# Substitutions in a minibinder against a bifunctional adenosylcobalamin biosynthesis protein

The starting design was a 63-residue helical minibinder set against the bifunctional adenosylcobalamin biosynthesis protein from Burkholderiales. All structures and outcomes here were computed, not measured.

Target sequence: MTQARHELILGGAKSGKSRTAESRAARWLGEGGHRRAALVATALRGKVTGDAEMDRRIARHRADRAARVPQLQTVEAADALGGTLQGLSDPQLLIVVDCLTLWLTQILMPPPGRVASAALWHQEREALLSALRESASPIVLVSNEIGLGVLPMSREARDFIDTLGLLHQAVAGLCGRVTLMVAGCELSVKDET

Starting binder: MREYTIEDIKKIDDSDDDDEAFDELMDGIDEDGKPDLSPEVLEYLKNSDNPVLRLFYVLFKKN

Binder helix 2 lay beside target Ala13, Lys14, Ser18 and Leu102. Helix 4 crossed a largely nonpolar surface including target Met109, Ile146 and Phe160, while helix 1 and the loop before helix 4 met target Arg45.

Each variant was built on the best design so far, called the reference, and compared with it. Residues belong to the binder unless marked as the target's.

## Asp19Gln+Asn47Met+Pro51Ile+Arg54Tyr

Asp19 hydrogen-bonded to target Ser18, Asn47 touched target Pro112, and Pro51 rested on target Ala43, Thr105 and Gln106. Arg54 hydrogen-bonded to target Gln106 and the backbone of target Met109.

Were these substitutions adopted, the prediction ran, the target would be held more weakly. Met47 made no lasting contact, Ile51 left target Ala43, and Tyr54 merely leaned on target Met109. Losing the arginine's hydrogen bonds plausibly contributed.

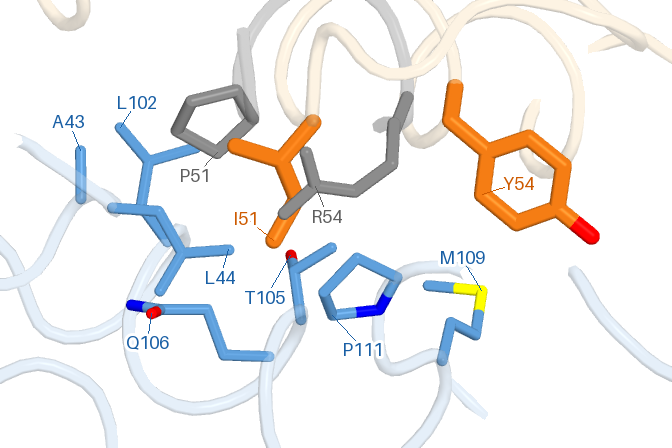
Pro51Ile+Arg54Tyr near target Thr105, Gln106 and Met109, with old side chains gray, new ones orange and target residues blue. The close-ups each come from a single predicted structure, whose polar contacts are dashed; a bond that most other predictions lack is treated as absent in the text.

## Asp18Met+Glu20Thr+Phe22Tyr+Leu55Val

Asp18 lay against target Ala43 and Leu102, and Leu55 against target Met109 and Phe160. Phe22 grazed target Asn144, while Glu20 had no regular partner.

Introduced into the reference, the set produced a loss in predicted binding. Met18 added target Arg45, Tyr22 reached target Ile146, and Thr20 stayed free. Val55 kept leucine's partners but, being shorter, may have filled the space less well.

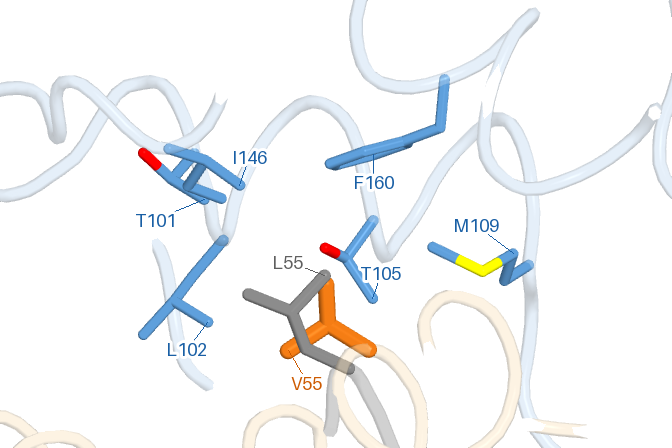
Leu55Val beside target Met109 and Phe160.

## Asp19His+Leu55Trp+Val58Leu+Lys62Tyr

Asp19 sat near the like charge of target Asp98, Leu55 and Val58 shared target Met109, and Lys62 brushed target Met153.

With these changes, expected affinity decreased. His19 hydrogen-bonded to target Asp98, Trp55 kept leucine's partners, Leu58 added target Phe160, and Tyr62 met target Ser154. These gains may have been outweighed elsewhere, as Asp49 lost its hydrogen bond to the backbone of target Gly46.

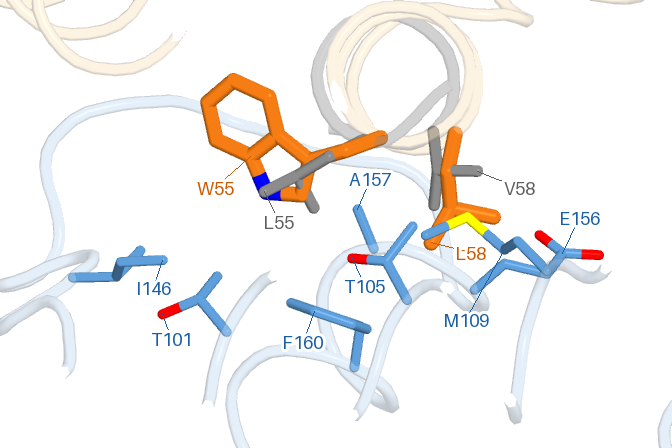
Leu55Trp+Val58Leu near target Met109, Glu156 and Phe160.

## Asp27Gln+Arg54Met

Asp27 formed a salt bridge with target Lys14. Arg54, besides making its hydrogen bonds, lay along target Pro110 and Pro111.

The computed effect on binding was unfavorable. Gln27 only skimmed target Lys14, and Met54 settled against target Thr105 and Met109. Both substitutions removed polar interactions, so either could have been responsible.

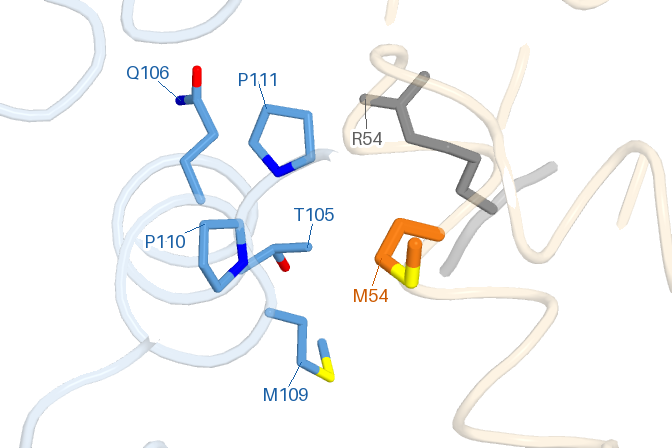
Arg54Met among target Thr105, Gln106 and Met109.

## Asp13Ser+Asp19Ser+Pro35Ala+Phe56Tyr

Asp13 held target Arg45 through a salt bridge and a backbone hydrogen bond, and Asp19 bonded to target Ser18. Pro35 and Phe56 lacked stable target contacts.

The thing to know about this set is that it left the modelled interaction about as strong as before. Ser13 let go, while Ser19 hydrogen-bonded to target Ser18, Asp98 and Asn144. The new bonds may have offset the loosened grip on target Arg45. The set was not kept.

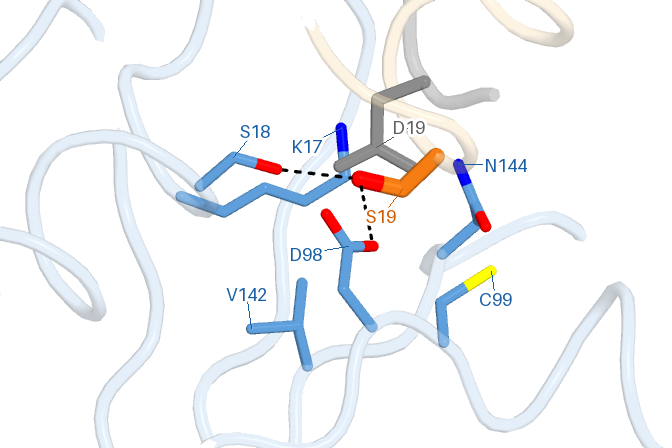
Asp19Ser near target Ser18, Asp98 and Asn144, with the old binder laid onto the new pose.

## Asp49Asn+Arg54Tyr+Lys61Arg+Lys62Arg

Asp49 made a salt bridge with target Arg45, as Lys61 did with target Glu156. Arg54 bonded to target Gln106, and Lys62 grazed target Met153.

With these substitutions in place, the binder was predicted to underperform the reference by a wide margin. It could not be placed reliably, so no new contacts could explain the loss. Removing the polar anchors at positions 49 and 54 together was a plausible cause.

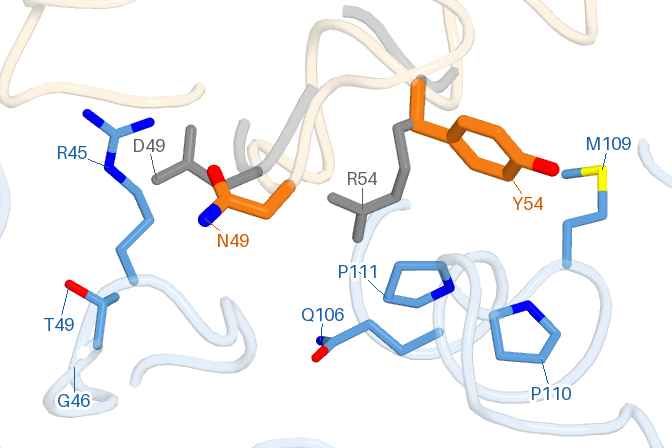
Asp49Asn+Arg54Tyr with target Arg45, Gln106 and Met109.

## Asp49Glu+Leu55Trp

Asp49 engaged target Arg45 and Gly46, while Leu55 sat against target Met109 and Phe160.

Were this pair adopted, the target would be expected to be held far more weakly. Glu49 kept the charge but scarcely reached target Arg45, which Asp13 also released. Trp55 traded target Met109 for target Ile146, which Leu59 lost. Extra length and bulk probably disturbed both patches.

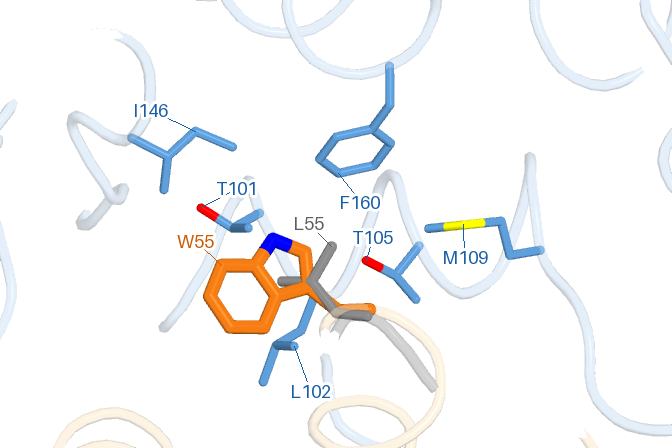
Leu55Trp near target Met109, Ile146 and Phe160.

## Asp13Gln+Leu59Phe

Asp13 paired with target Arg45, and Leu59 touched target Ile146 and Ile161.

Introduced into the reference, the pair lowered computed binding. Phe59 added target Ala157 and Phe160, but Gln13 moved to target Met54 and Asp49 lost its salt bridge too. Broader nonpolar contact apparently did not repay the release of target Arg45.

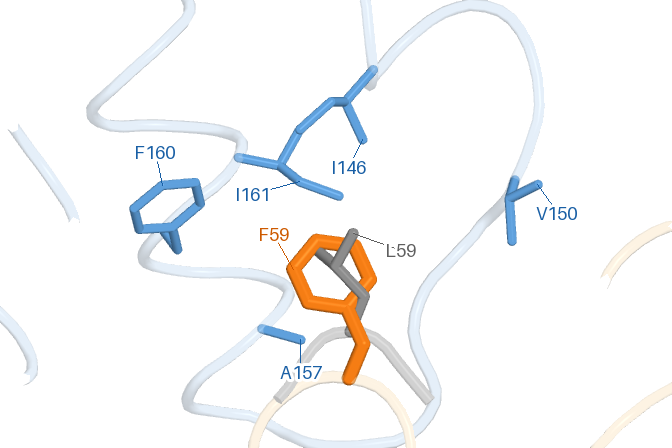
Leu59Phe among target Ile146, Ala157, Phe160 and Ile161.

## Asp19Tyr+Arg54Gly

Asp19 hydrogen-bonded to target Ser18, and Arg54 to target Gln106 and Met109.

In this event, predicted affinity fell sharply. The binder shifted, and Tyr19 bonded to the target backbone at Thr42, Ala43 and Asp98. Gly54 hardly met target Met109. Glycine offers no side chain and tends to destabilize helices, and either property could have hurt.

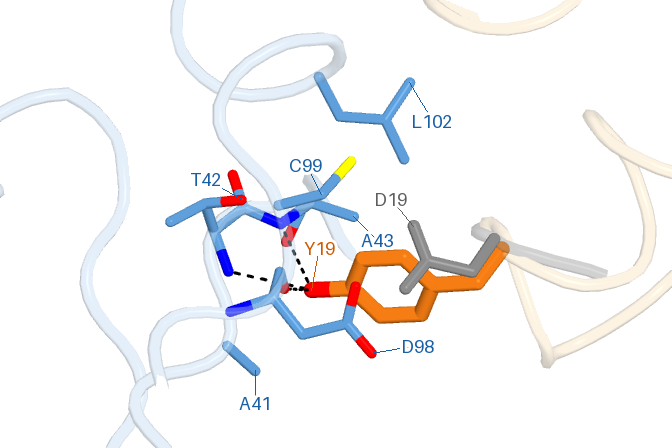
Asp19Tyr near target Thr42, Ala43 and Asp98, with the old binder laid onto the new pose.

## Asp19Thr+Arg54Phe

Asp19 lay close to target Asp98, and Arg54 spanned target Gln106, Met109, Pro110 and Pro111.

The modelled effect on binding came out as unfavorable. Thr19 hydrogen-bonded to target Asp98, while Phe54 retained only packing against target Met109. A phenyl ring cannot donate arginine's hydrogen bonds, which likely mattered.

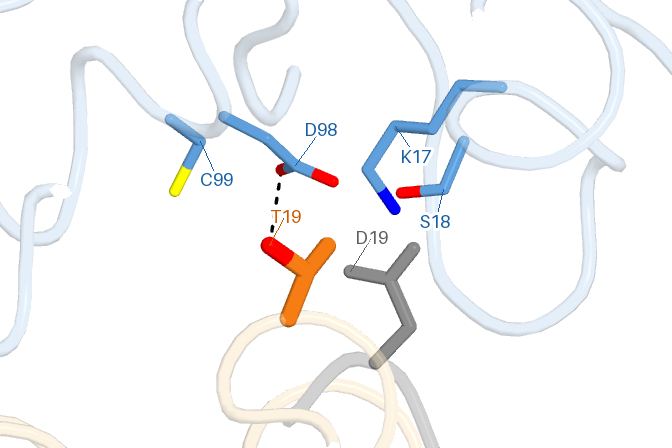
Asp19Thr beside target Ser18 and Asp98.

## Glu20Phe+Asp49Lys

Glu20 had no consistent target partner, whereas Asp49 paired with target Arg45.

The main point about this pair is that it weakened the predicted interaction. Phe20 remained unengaged, Lys49 just brushed target Asp51, and Asp13 and Asn50 both lost target Arg45. Placing a positive charge near that arginine probably unsettled the cluster.

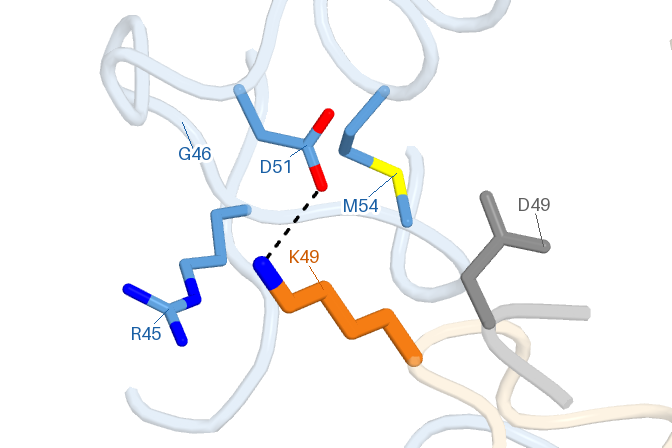
Asp49Lys near target Arg45, Gly46 and Asp51.

## Ser15Gln+Asp17Asn

Ser15 and Asp17 sat in the loop after helix 1, neither holding the target steadily.

With both replaced, the binder appeared to match the reference in computed binding. Gln15 grazed target Arg45 and Asn17 grazed target His61, presumably too lightly to matter. The starting design remained the reference.

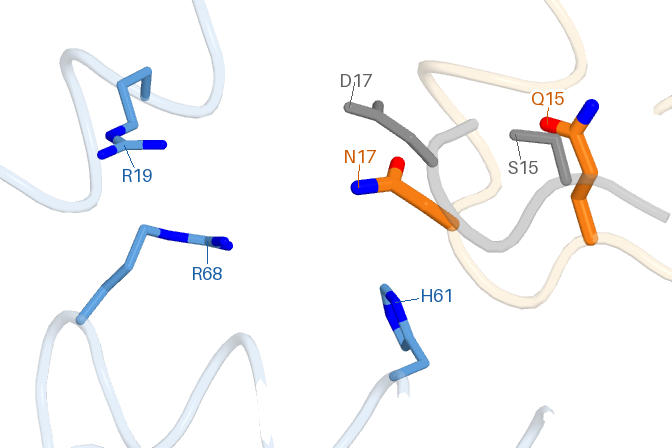
Ser15Gln+Asp17Asn with target Arg19, His61 and Arg68.

## Asp18Ile+Asp19Leu+Arg54Ile+Leu55Gln

Asp18 touched target Ala43 and Leu102, Asp19 bonded to target Ser18, Arg54 bonded to target Gln106, and Leu55 met target Met109 and Phe160.

Adopting this set was predicted to leave the target much more weakly held. No dependable pose emerged from which to read contacts. The variant may have suffered from removing hydrogen-bonding groups while putting a polar amide on a nonpolar patch.

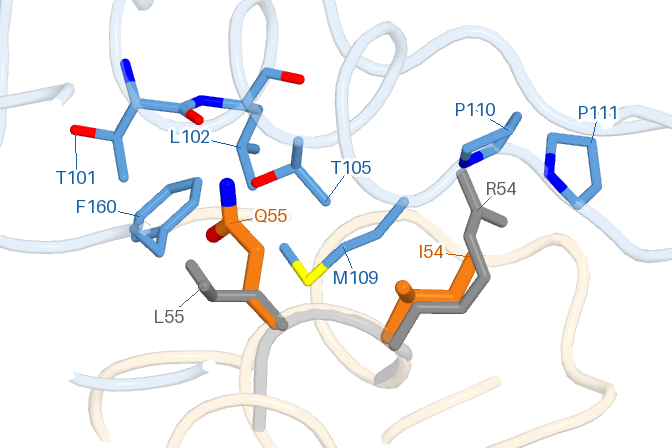
Arg54Ile+Leu55Gln near target Met109 and Phe160, with the variant laid onto the earlier design's pose.

## Lys11Glu+Asp16Glu+Asp18Ala+Asp19Gln

Lys11 in helix 1 and Asp16 in the following loop had no firm target contacts. Asp18 lay on target Ala43 and Leu102, and Asp19 bonded to target Ser18 near target Asp98.

Introduced into the reference, these substitutions produced a gain in predicted binding and were carried forward. Gln19 hydrogen-bonded to target Asn144, Ala18 lightly touched the aspartate's former partners, and Glu11 stayed free. Removing charge beside a nonpolar patch and target Asp98 may have helped, although Glu16 approached the like charge of target Asp64. Asp19Gln had also appeared in a losing variant, so it was no guarantee of improvement.

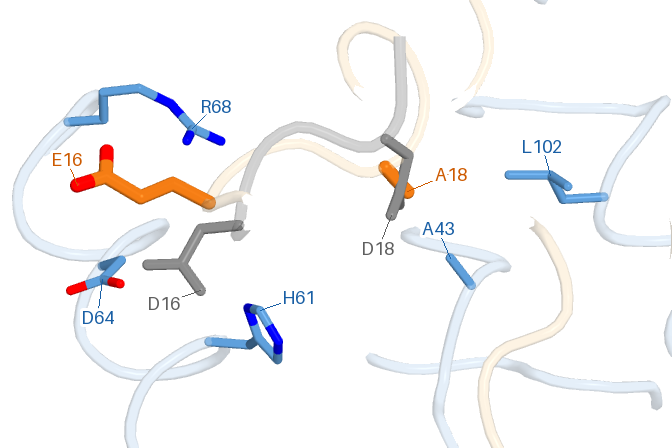
Asp16Glu+Asp18Ala near target Ala43, Asp64 and Leu102.

## Asp32Asn+Val52Ala

Asp32 in helix 2 made no persistent target contact, and Val52 in helix 4 rested on target Leu102.

With this change, expected affinity increased, and the variant became the reference. Asn32 stayed free, Ala52 only skimmed target Leu102, Gln19 gained target Cys99, and Glu16 moved clear of target Asp64. A smaller side chain may have let the binder settle, but the contacts did not clearly explain the gain.

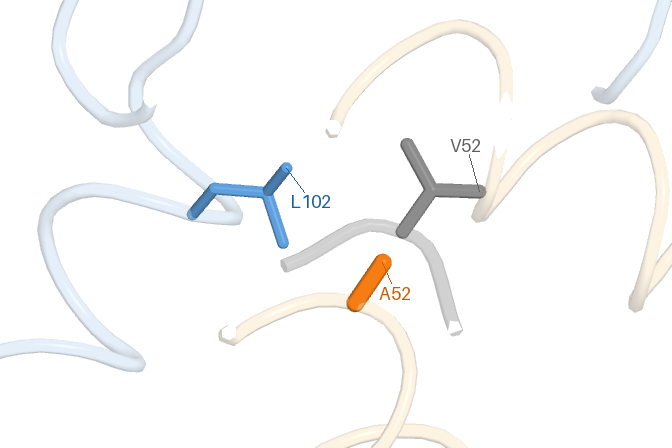
Val52Ala beside target Leu102.

## Glu24Pro+Asp49Asn

In the new reference, Glu24 formed a salt bridge with target Lys14, and Asp49 formed one with target Arg45.

The predicted effect on binding was strongly unfavorable. Pro24 held nothing steadily, and Asn49 only brushed target Pro111. Losing the salt bridges probably contributed, and proline may also have distorted helix 2.

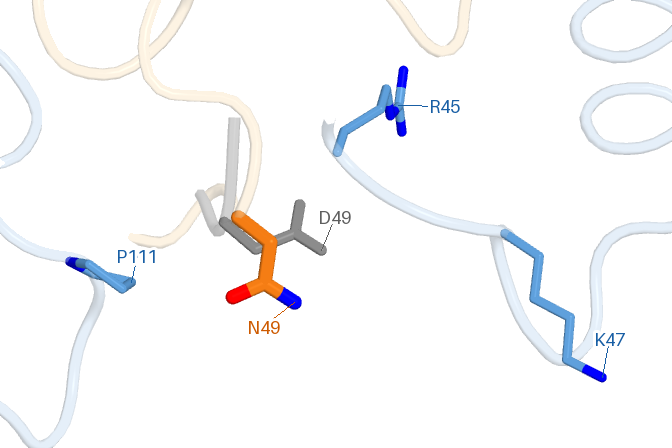
Asp49Asn with target Arg45, Lys47 and Pro111.

## The resulting design and the target's preferences

The best design overall carried Lys11Glu+Asp16Glu+Asp18Ala+Asp19Gln+Asp32Asn+Val52Ala. It was predicted to bind better than the start, with a confidently modelled interface.

Final binder: MREYTIEDIKEIDDSEDAQEAFDELMDGIDENGKPDLSPEVLEYLKNSDNPALRLFYVLFKKN

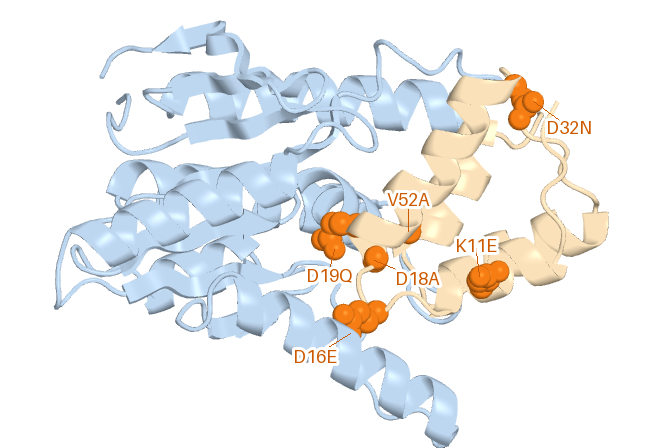
The whole final complex, with the target pale blue, the binder pale orange and side chains that differ from the start as orange spheres.

No substitution was tested alone, so preferences at individual positions are inferences. The predictions favored keeping Arg54 to hydrogen-bond with target Gln106 and the backbone of target Met109, and Asp49 to pair with target Arg45, supported by the seemingly more replaceable Asp13. They also favored a medium-sized aliphatic side chain, Leu55, against target Met109 and Phe160. Every variant that altered position 49, 54 or 55 fared worse.

Around these anchors, the favored design kept nonpolar Phe22, Val58, Leu59 and Phe60 against the target. It matched charges by pairing Asp23 with target Lys17, Glu24 with target Lys14, and Lys61 with target Glu156. It also had small alanines at positions 18 and 52, and a neutral polar residue at position 19 near target Asp98.

The predictions weighed against enlarging helix 4's nonpolar side chains, putting glycine or proline in place of helical contact residues, and trading established salt bridges or hydrogen bonds for nonpolar bulk.